The target is the Jg20135 protein from Obtectomera.

Target sequence: MTLGRRSILEPEAELIVVTATPKQTWGRAPLLRLVPSESDGRPHYRIAYGDPDRNFLLSKRDGTWALRLRKHLKSTEVLEKQLELEARFVAPEMGKRRNRRHVDLDVPAPLRLYVSVRIAPPKR

Starting minibinder sequence: SLYIRMNILAVHGGEPSRFKVEGRGPKVKLVRYSPDTVEVFEVDLDAKNPEEAVEKIIEEVLKRLQ

Structure prediction before any mutation:
């Protein structure tokens, strides 16, 4: 399984593990921020698999994609999911500047990111 | 025997940390990277296939995030 792309810096990780307590998710902070390399095109993310109950939201705010909970968990609740996110890449400035577009012929295929999420009360 | 090498991003309560697993079972090294230190743990990883290995790696990482 390869997580890297030629025109985008490879992801730093092959597996992403996210953990939190329910209380830590009550604020506005995301569960996970997805920070791409600035040297390549902009990725567009979606949740491809693992969220049949629609517990998560994946959206872009202030130029950064982030994974969030759709609704608060009670302090005693547990949520555990194995997600697959798909990253699709759009070549930079593809539409207007054809004379600078030799590199967009190398736009790589979509990538999968494997994200294990566990939200559970603090253990004793 | 199964050789494992995996880079892992762990985000606990919004705080990122990086791990690496490397070795040939049944004992592998789990390495945790911090700005000032590198912690090395020896973990038992008795896995028969890659999918089982990933599940066990997740559990070992979760233990260190508590």
């Amino acid at each position: 399984m390869t997580l890297g792309r030629r025109s985008i810096l490879e992801p730093e990780a092959e597996l992403i593990v996210v953990t939190a307590t329910p209380k830590q998710t009550w604020g506005r902070a995301p569960l996970l921020r997805l920070v791409p390399s600035e040297s390549d095109g902009r990725p567009h993310y979606r949740i491809a698999y693992g969220d049949p109950d629609r517990n998560f939201l994946l959206s872009k705010r202030d130029g950064t994609w982030a994974l969030r909970l759709r609704k608060h968990l009670k302090s005693t609740e547990v949520l555990e999911k194995q997600l697959e996110l798909e990253a699709r890449f759009v070549a930079p400035e593809m539409g207007k500047r054809r004379n600078r577009r030799h590199v967009d012929l190398d736009v790589p295929a979509p990538l999968r990111l494997y994200v294990s999420v566990r939200i559970a009360p603090p253990k004793r | 025997s199964l050789y494992i090498r995996m880079n892992i991003l762990a985000v606990h309560g919004g705080e990122p940390s990086r791990f690496k697993v490397e070795g040939r079972g049944p004992k592998v090294k789990l390495v945790r990277y911090s700005p000032d230190t590198v912690e090395v743990f020896e973990v038992d990883l008795d896995a028969k296939n890659p999918e089982e290995a990933v599940e066990k790696i997740i559990e070992e990482v979760l233990k260190r995030l508590q």

All structures and outcomes here are computed predictions, untested by experiment.

The first trial makes the swaps M6L and V11L in the starting binder, the initial reference. The predicted outcome is a large loss of affinity. On the binder's first strand, L6 keeps methionine's contact with target L15 and adds A13. Binder L11 retains valine's backbone hydrogen bonds to target V17 and T19 and reaches V18 and L32. These added contacts leave the loss unexplained.

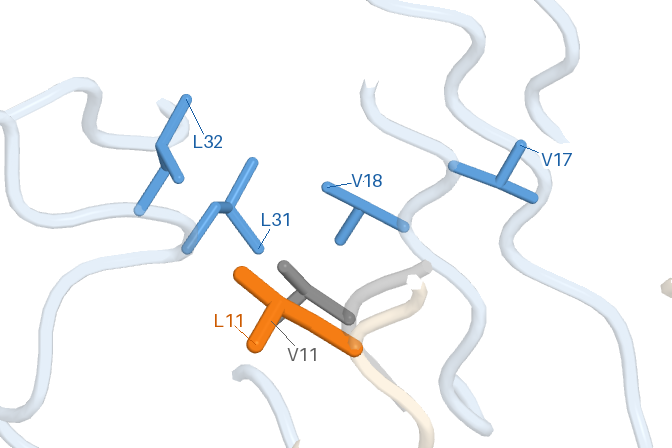
V11L, with the old side chain gray, the new one orange, and target V17, V18, L31 and L32 blue. In every panel, a dashed line is a polar contact in that particular model; the discussion ignores those that don't recur across predictions.

The I8L, L65M variant seems, in prediction, to bind less strongly than the reference. Binder strand position 8 still rests on target L15, and helix position 65 still grazes target T19. Both remain hydrophobic, and their contacts reveal no cause.

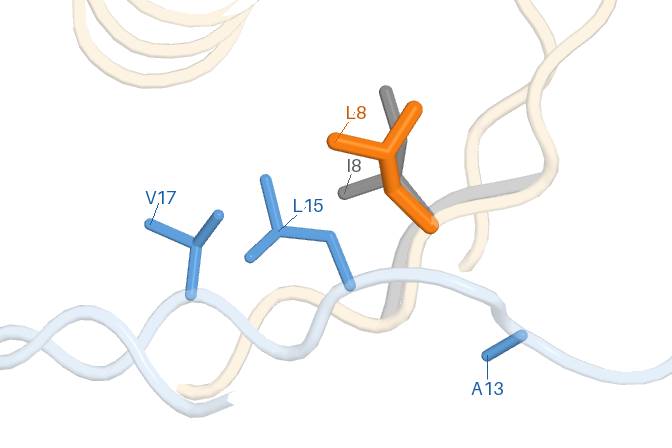
I8L beside target A13, L15 and V17.

Next come V11T and E59Q, predicted to be strongly destabilizing for binding. Binder T11 stays paired with the target strand and meets V18, while helix residue Q59 newly brushes target R118. The binder shifts, and its loop residue G13 loses a backbone bond to target T19. A hydroxyl may suit position 11 poorly, though neither swap is tested alone.

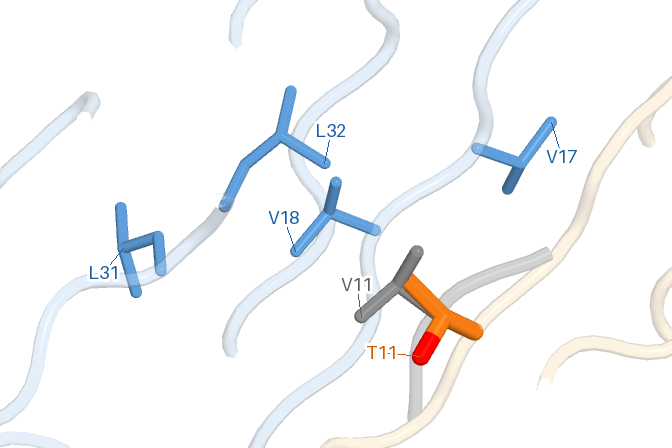
V11T with target V17, V18, L31 and L32.

The sequence containing V11R is predicted to bind far more loosely. Where valine pairs with target V17 and T19, the variant cannot be placed reliably. Long, charged arginine probably fits badly beside the target's hydrophobic V18 and L32.

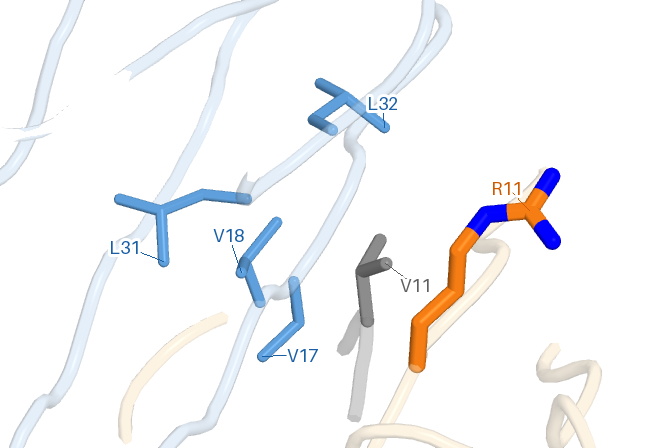
V11R near target V17, V18, L31 and L32.

For L9N with V54F, the predicted outcome is a large loss of affinity. In the reference, binder L9 pairs with target L15 and V17 and lies against I16, while binder V54 skims target L15. No dependable arrangement emerges for the variant; lost hydrophobic cover or added helix bulk could be responsible.

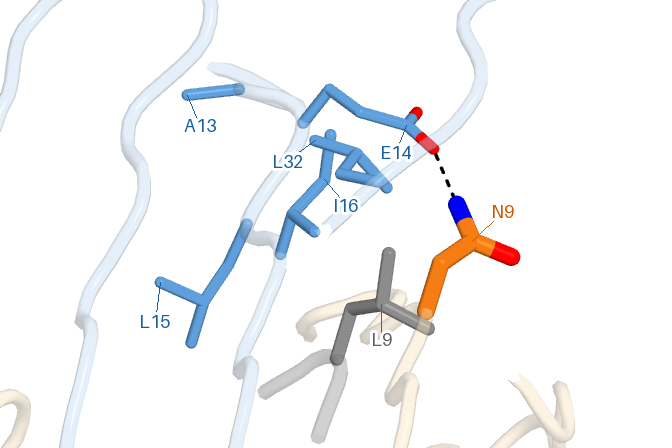
L9N with target A13, E14, L15, I16 and L32.

The R5L, I58M variant is expected to bind much less strongly than the reference. Binder L5 gains only glancing contact with target P11, E12 and A13. On the binder's helix, I58 sits against target L15 and S116, whereas M58 merely brushes V17, Q82 and S116. Flexible methionine may seat the helix less well than a branched side chain.

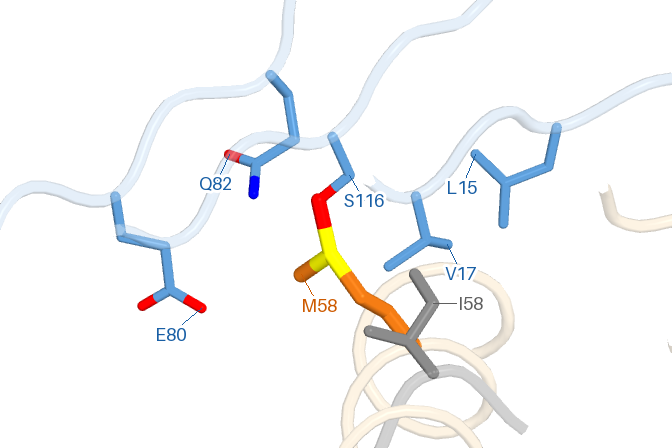
I58M among target L15, V17, Q82 and S116.

The next trial combines L9N and L65S, with a computed verdict of strongly destabilized binding. The binder has no reliable placement. Both variants carrying N9 fare alike, suggesting that leucine's packing against target I16 matters more than binder L65's faint touch on target T19.

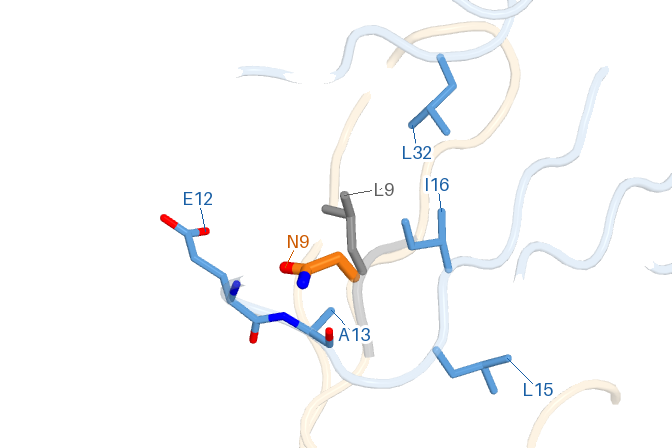
L9N laid onto the earlier design's pose, with target A13, L15, I16 and L32.

The sequence containing N7D is predicted to bind about as tightly as the reference and is not carried forward. Binder D7 keeps the backbone bonds to target E14 and adds one to L15, while a shift brings binder L62 against target R118. Bonding through the backbone may explain this tolerance.

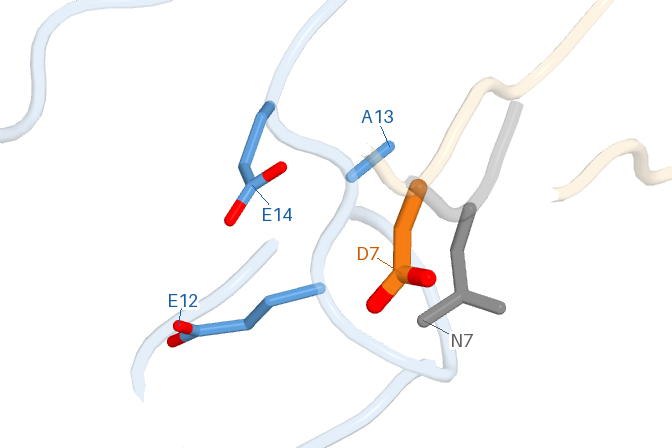
N7D beside target E12, A13 and E14.

For I8T with R18E, the prediction is a large loss of affinity. The complex becomes uncertain. Binder R18, on the second strand, has no lasting target contact to lose, so the likelier cause is replacing hydrophobic I8, which rests on target L15, with smaller, polar threonine.

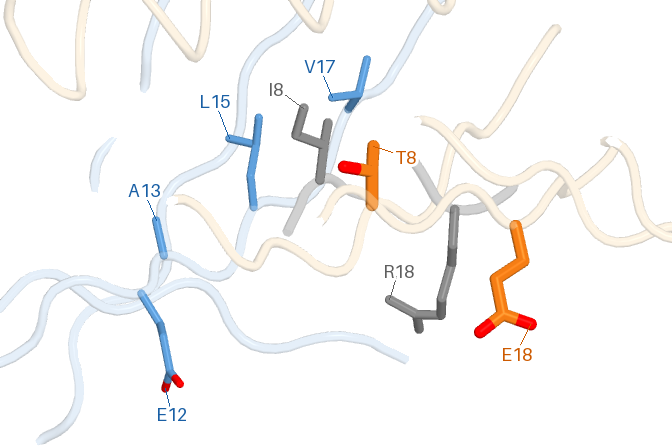
I8T and R18E, with target E12, A13, L15 and V17.

The I8Y variant seems, as modelled, to bind far less strongly than the reference. It too lacks a trustworthy placement. The space beside target L15 apparently suits isoleucine better than a large ring bearing a hydroxyl.

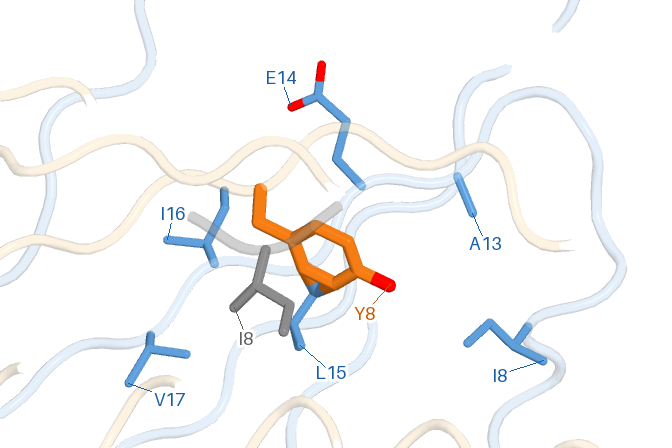
I8Y with target I8 and the stretch from A13 to V17.

Next come G13N and I58T, predicted to be stabilizing for binding; both enter the reference. Binder N13 keeps glycine's backbone bond to target T19. Binder T58 trades target L15 for V17 and hydrogen-bonds to S116, plausibly because its methyl and hydroxyl match this mixed surface. The binder shifts, bringing its M6 and V54 against target Y114, although its E51 nears the like-charged target E84. Neither swap can claim the gain alone.

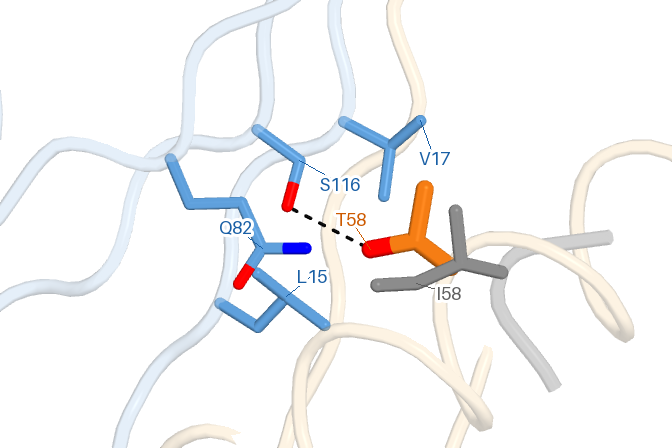
I58T among target L15, V17, Q82 and S116.

The sequence containing M6Y and R18L is predicted to bind far more loosely. Binder M6 contacts target A13, L15 and Y114; Y6 instead meets P11, E12 and A13, while binder position 18 stays off the interface. As the binder moves, its H12 loses a hydrogen bond to target T19. That loss, or position 6 leaving target L15, may contribute.

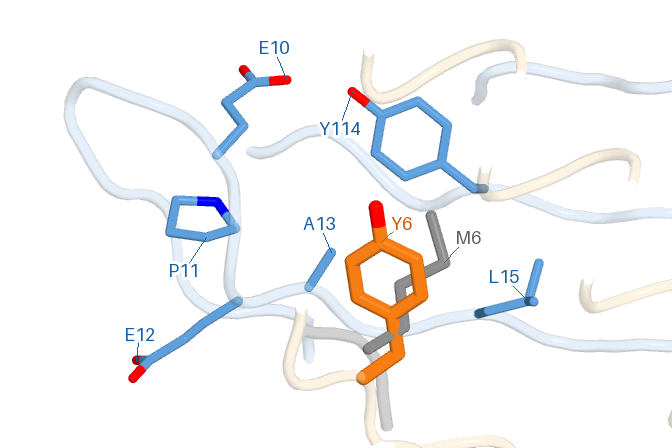
M6Y with target P11, E12, A13, L15 and Y114.

For L62W, the predicted outcome is a loss of affinity. This binder helix position keeps target R118 but exchanges V17 for T19. The binder shifts, its M6 leaves target Y114, and its E59 approaches target E80. The large ring may gain too little packing in this arrangement to offset those changes.

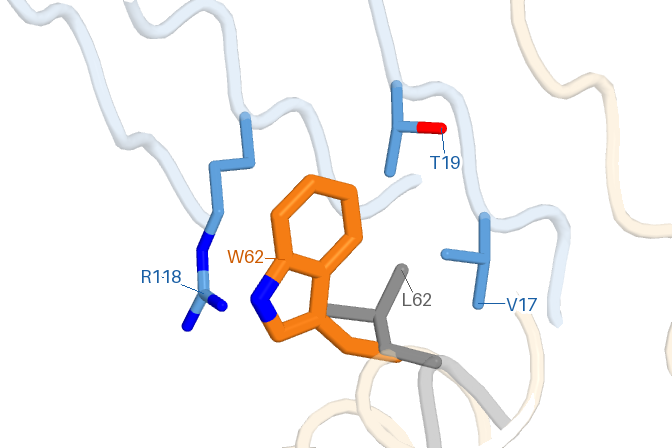
L62W beside target V17, T19 and R118.

The M6Y, N13G variant is expected to bind less strongly than the reference. Binder G13 preserves the backbone bond to target T19. In a shifted pose, binder Y6 meets target L9 and A13 but lacks methionine's contacts with L15 and Y114, again suggesting a cost to leaving L15.

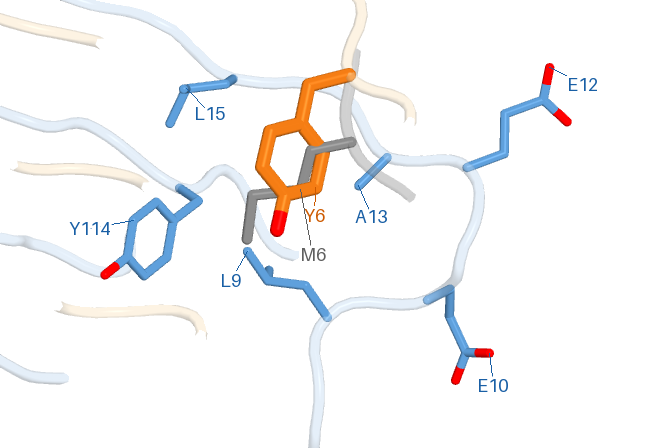
M6Y with target L9, A13, L15 and Y114.

The next trial pairs L62W with L65T, and the computed verdict is stabilized binding; both join the reference. Where binder L62 touches target V17 and R118, W62 spreads over T19, R118 and A120 through K123, and hydrogen-bonds to the target's A20 backbone. Binder T65 bonds to target T19, where leucine makes no lasting contact. In the accompanying shift, binder H12 takes over from N13 in bonding to the T19 backbone. Since L62W alone is unfavorable, T65 makes the difference, perhaps by letting the ring settle against the target's prolines.

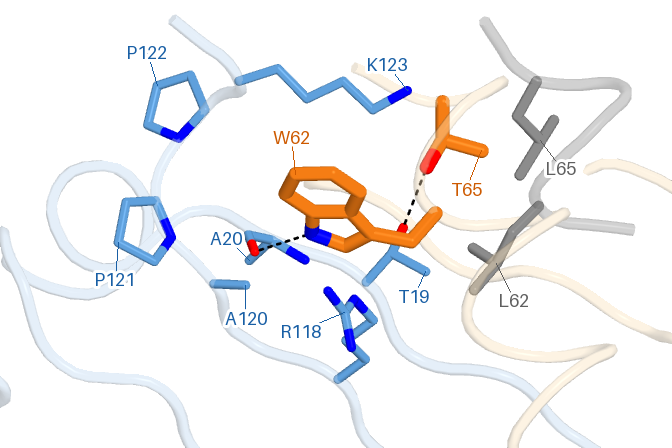
L62W and L65T with target T19, A20, R118 and A120 through K123.

The sequence containing M6Y alone is predicted to bind more tightly and becomes the reference. Binder Y6 keeps methionine's contact with target L15, adds P11, E12 and A13, and hydrogen-bonds to the E10 backbone. Binder Y3 and R5 also engage target E12, and R5 pairs with target P11. Unlike in the earlier M6Y trials, tyrosine extends the interface without surrendering L15, which may explain the gain.

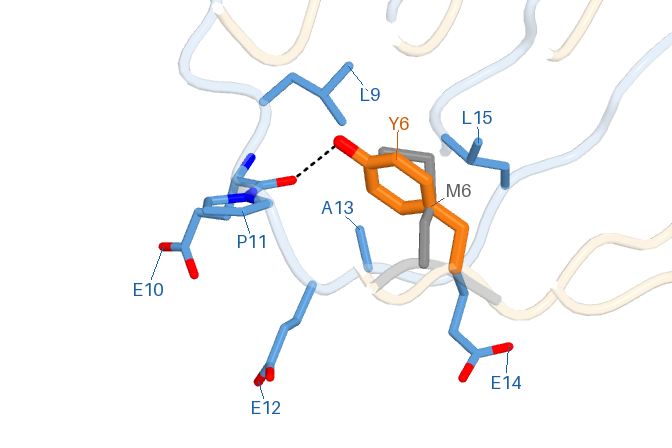
M6Y along target L9 through L15.

For E55M with V61K, the predicted outcome is a large loss of affinity. Binder M55 removes a negative charge near target E80 and meets V17, T19, S116 and R118, but binder K61 loses valine's contact with target V17. The binder shifts, its Y3 leaves target E12, and its R5 unpairs from target P11 and A13. These losses probably outweigh the new packing.

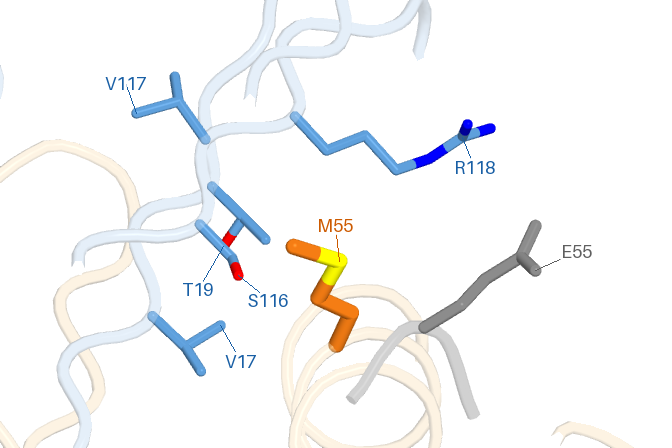
E55M, with the old binder laid onto the new pose, near target V17, T19, S116 and R118.

The best design carries M6Y, G13N, I58T, L62W and L65T, and is predicted to bind far more strongly than the start.

Final sequence: SLYIRYNILAVHNGEPSRFKVEGRGPKVKLVRYSPDTVEVFEVDLDAKNPEEAVEKITEEVWKRTQ

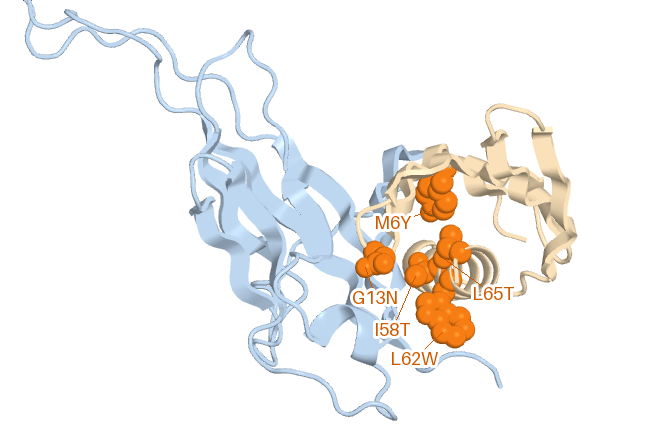
The final complex, with the target pale blue, the binder pale orange, and side chains that differ from the start as orange spheres.

The predictions favor a binder strand whose positions 5, 7, 9 and 11 pair with the target backbone from P11 to T19. Along it, they favor hydrophobic I8, L9 and V11, and accept asparagine or aspartate at 7. Tyrosine suits binder position 6 where it can reach the target's E10 and P11 loop while still touching L15.

On the binder's helix, they favor small, hydrogen-bonding T58 beside target S116, hydrophobic V61 against target V17, and aromatic W62 near target P121 and P122, provided T65 accompanies it. They discourage larger or more polar side chains at binder positions 8 and 11 and, on the evidence of paired swaps, asparagine at 9, methionine at 58 and lysine at 61.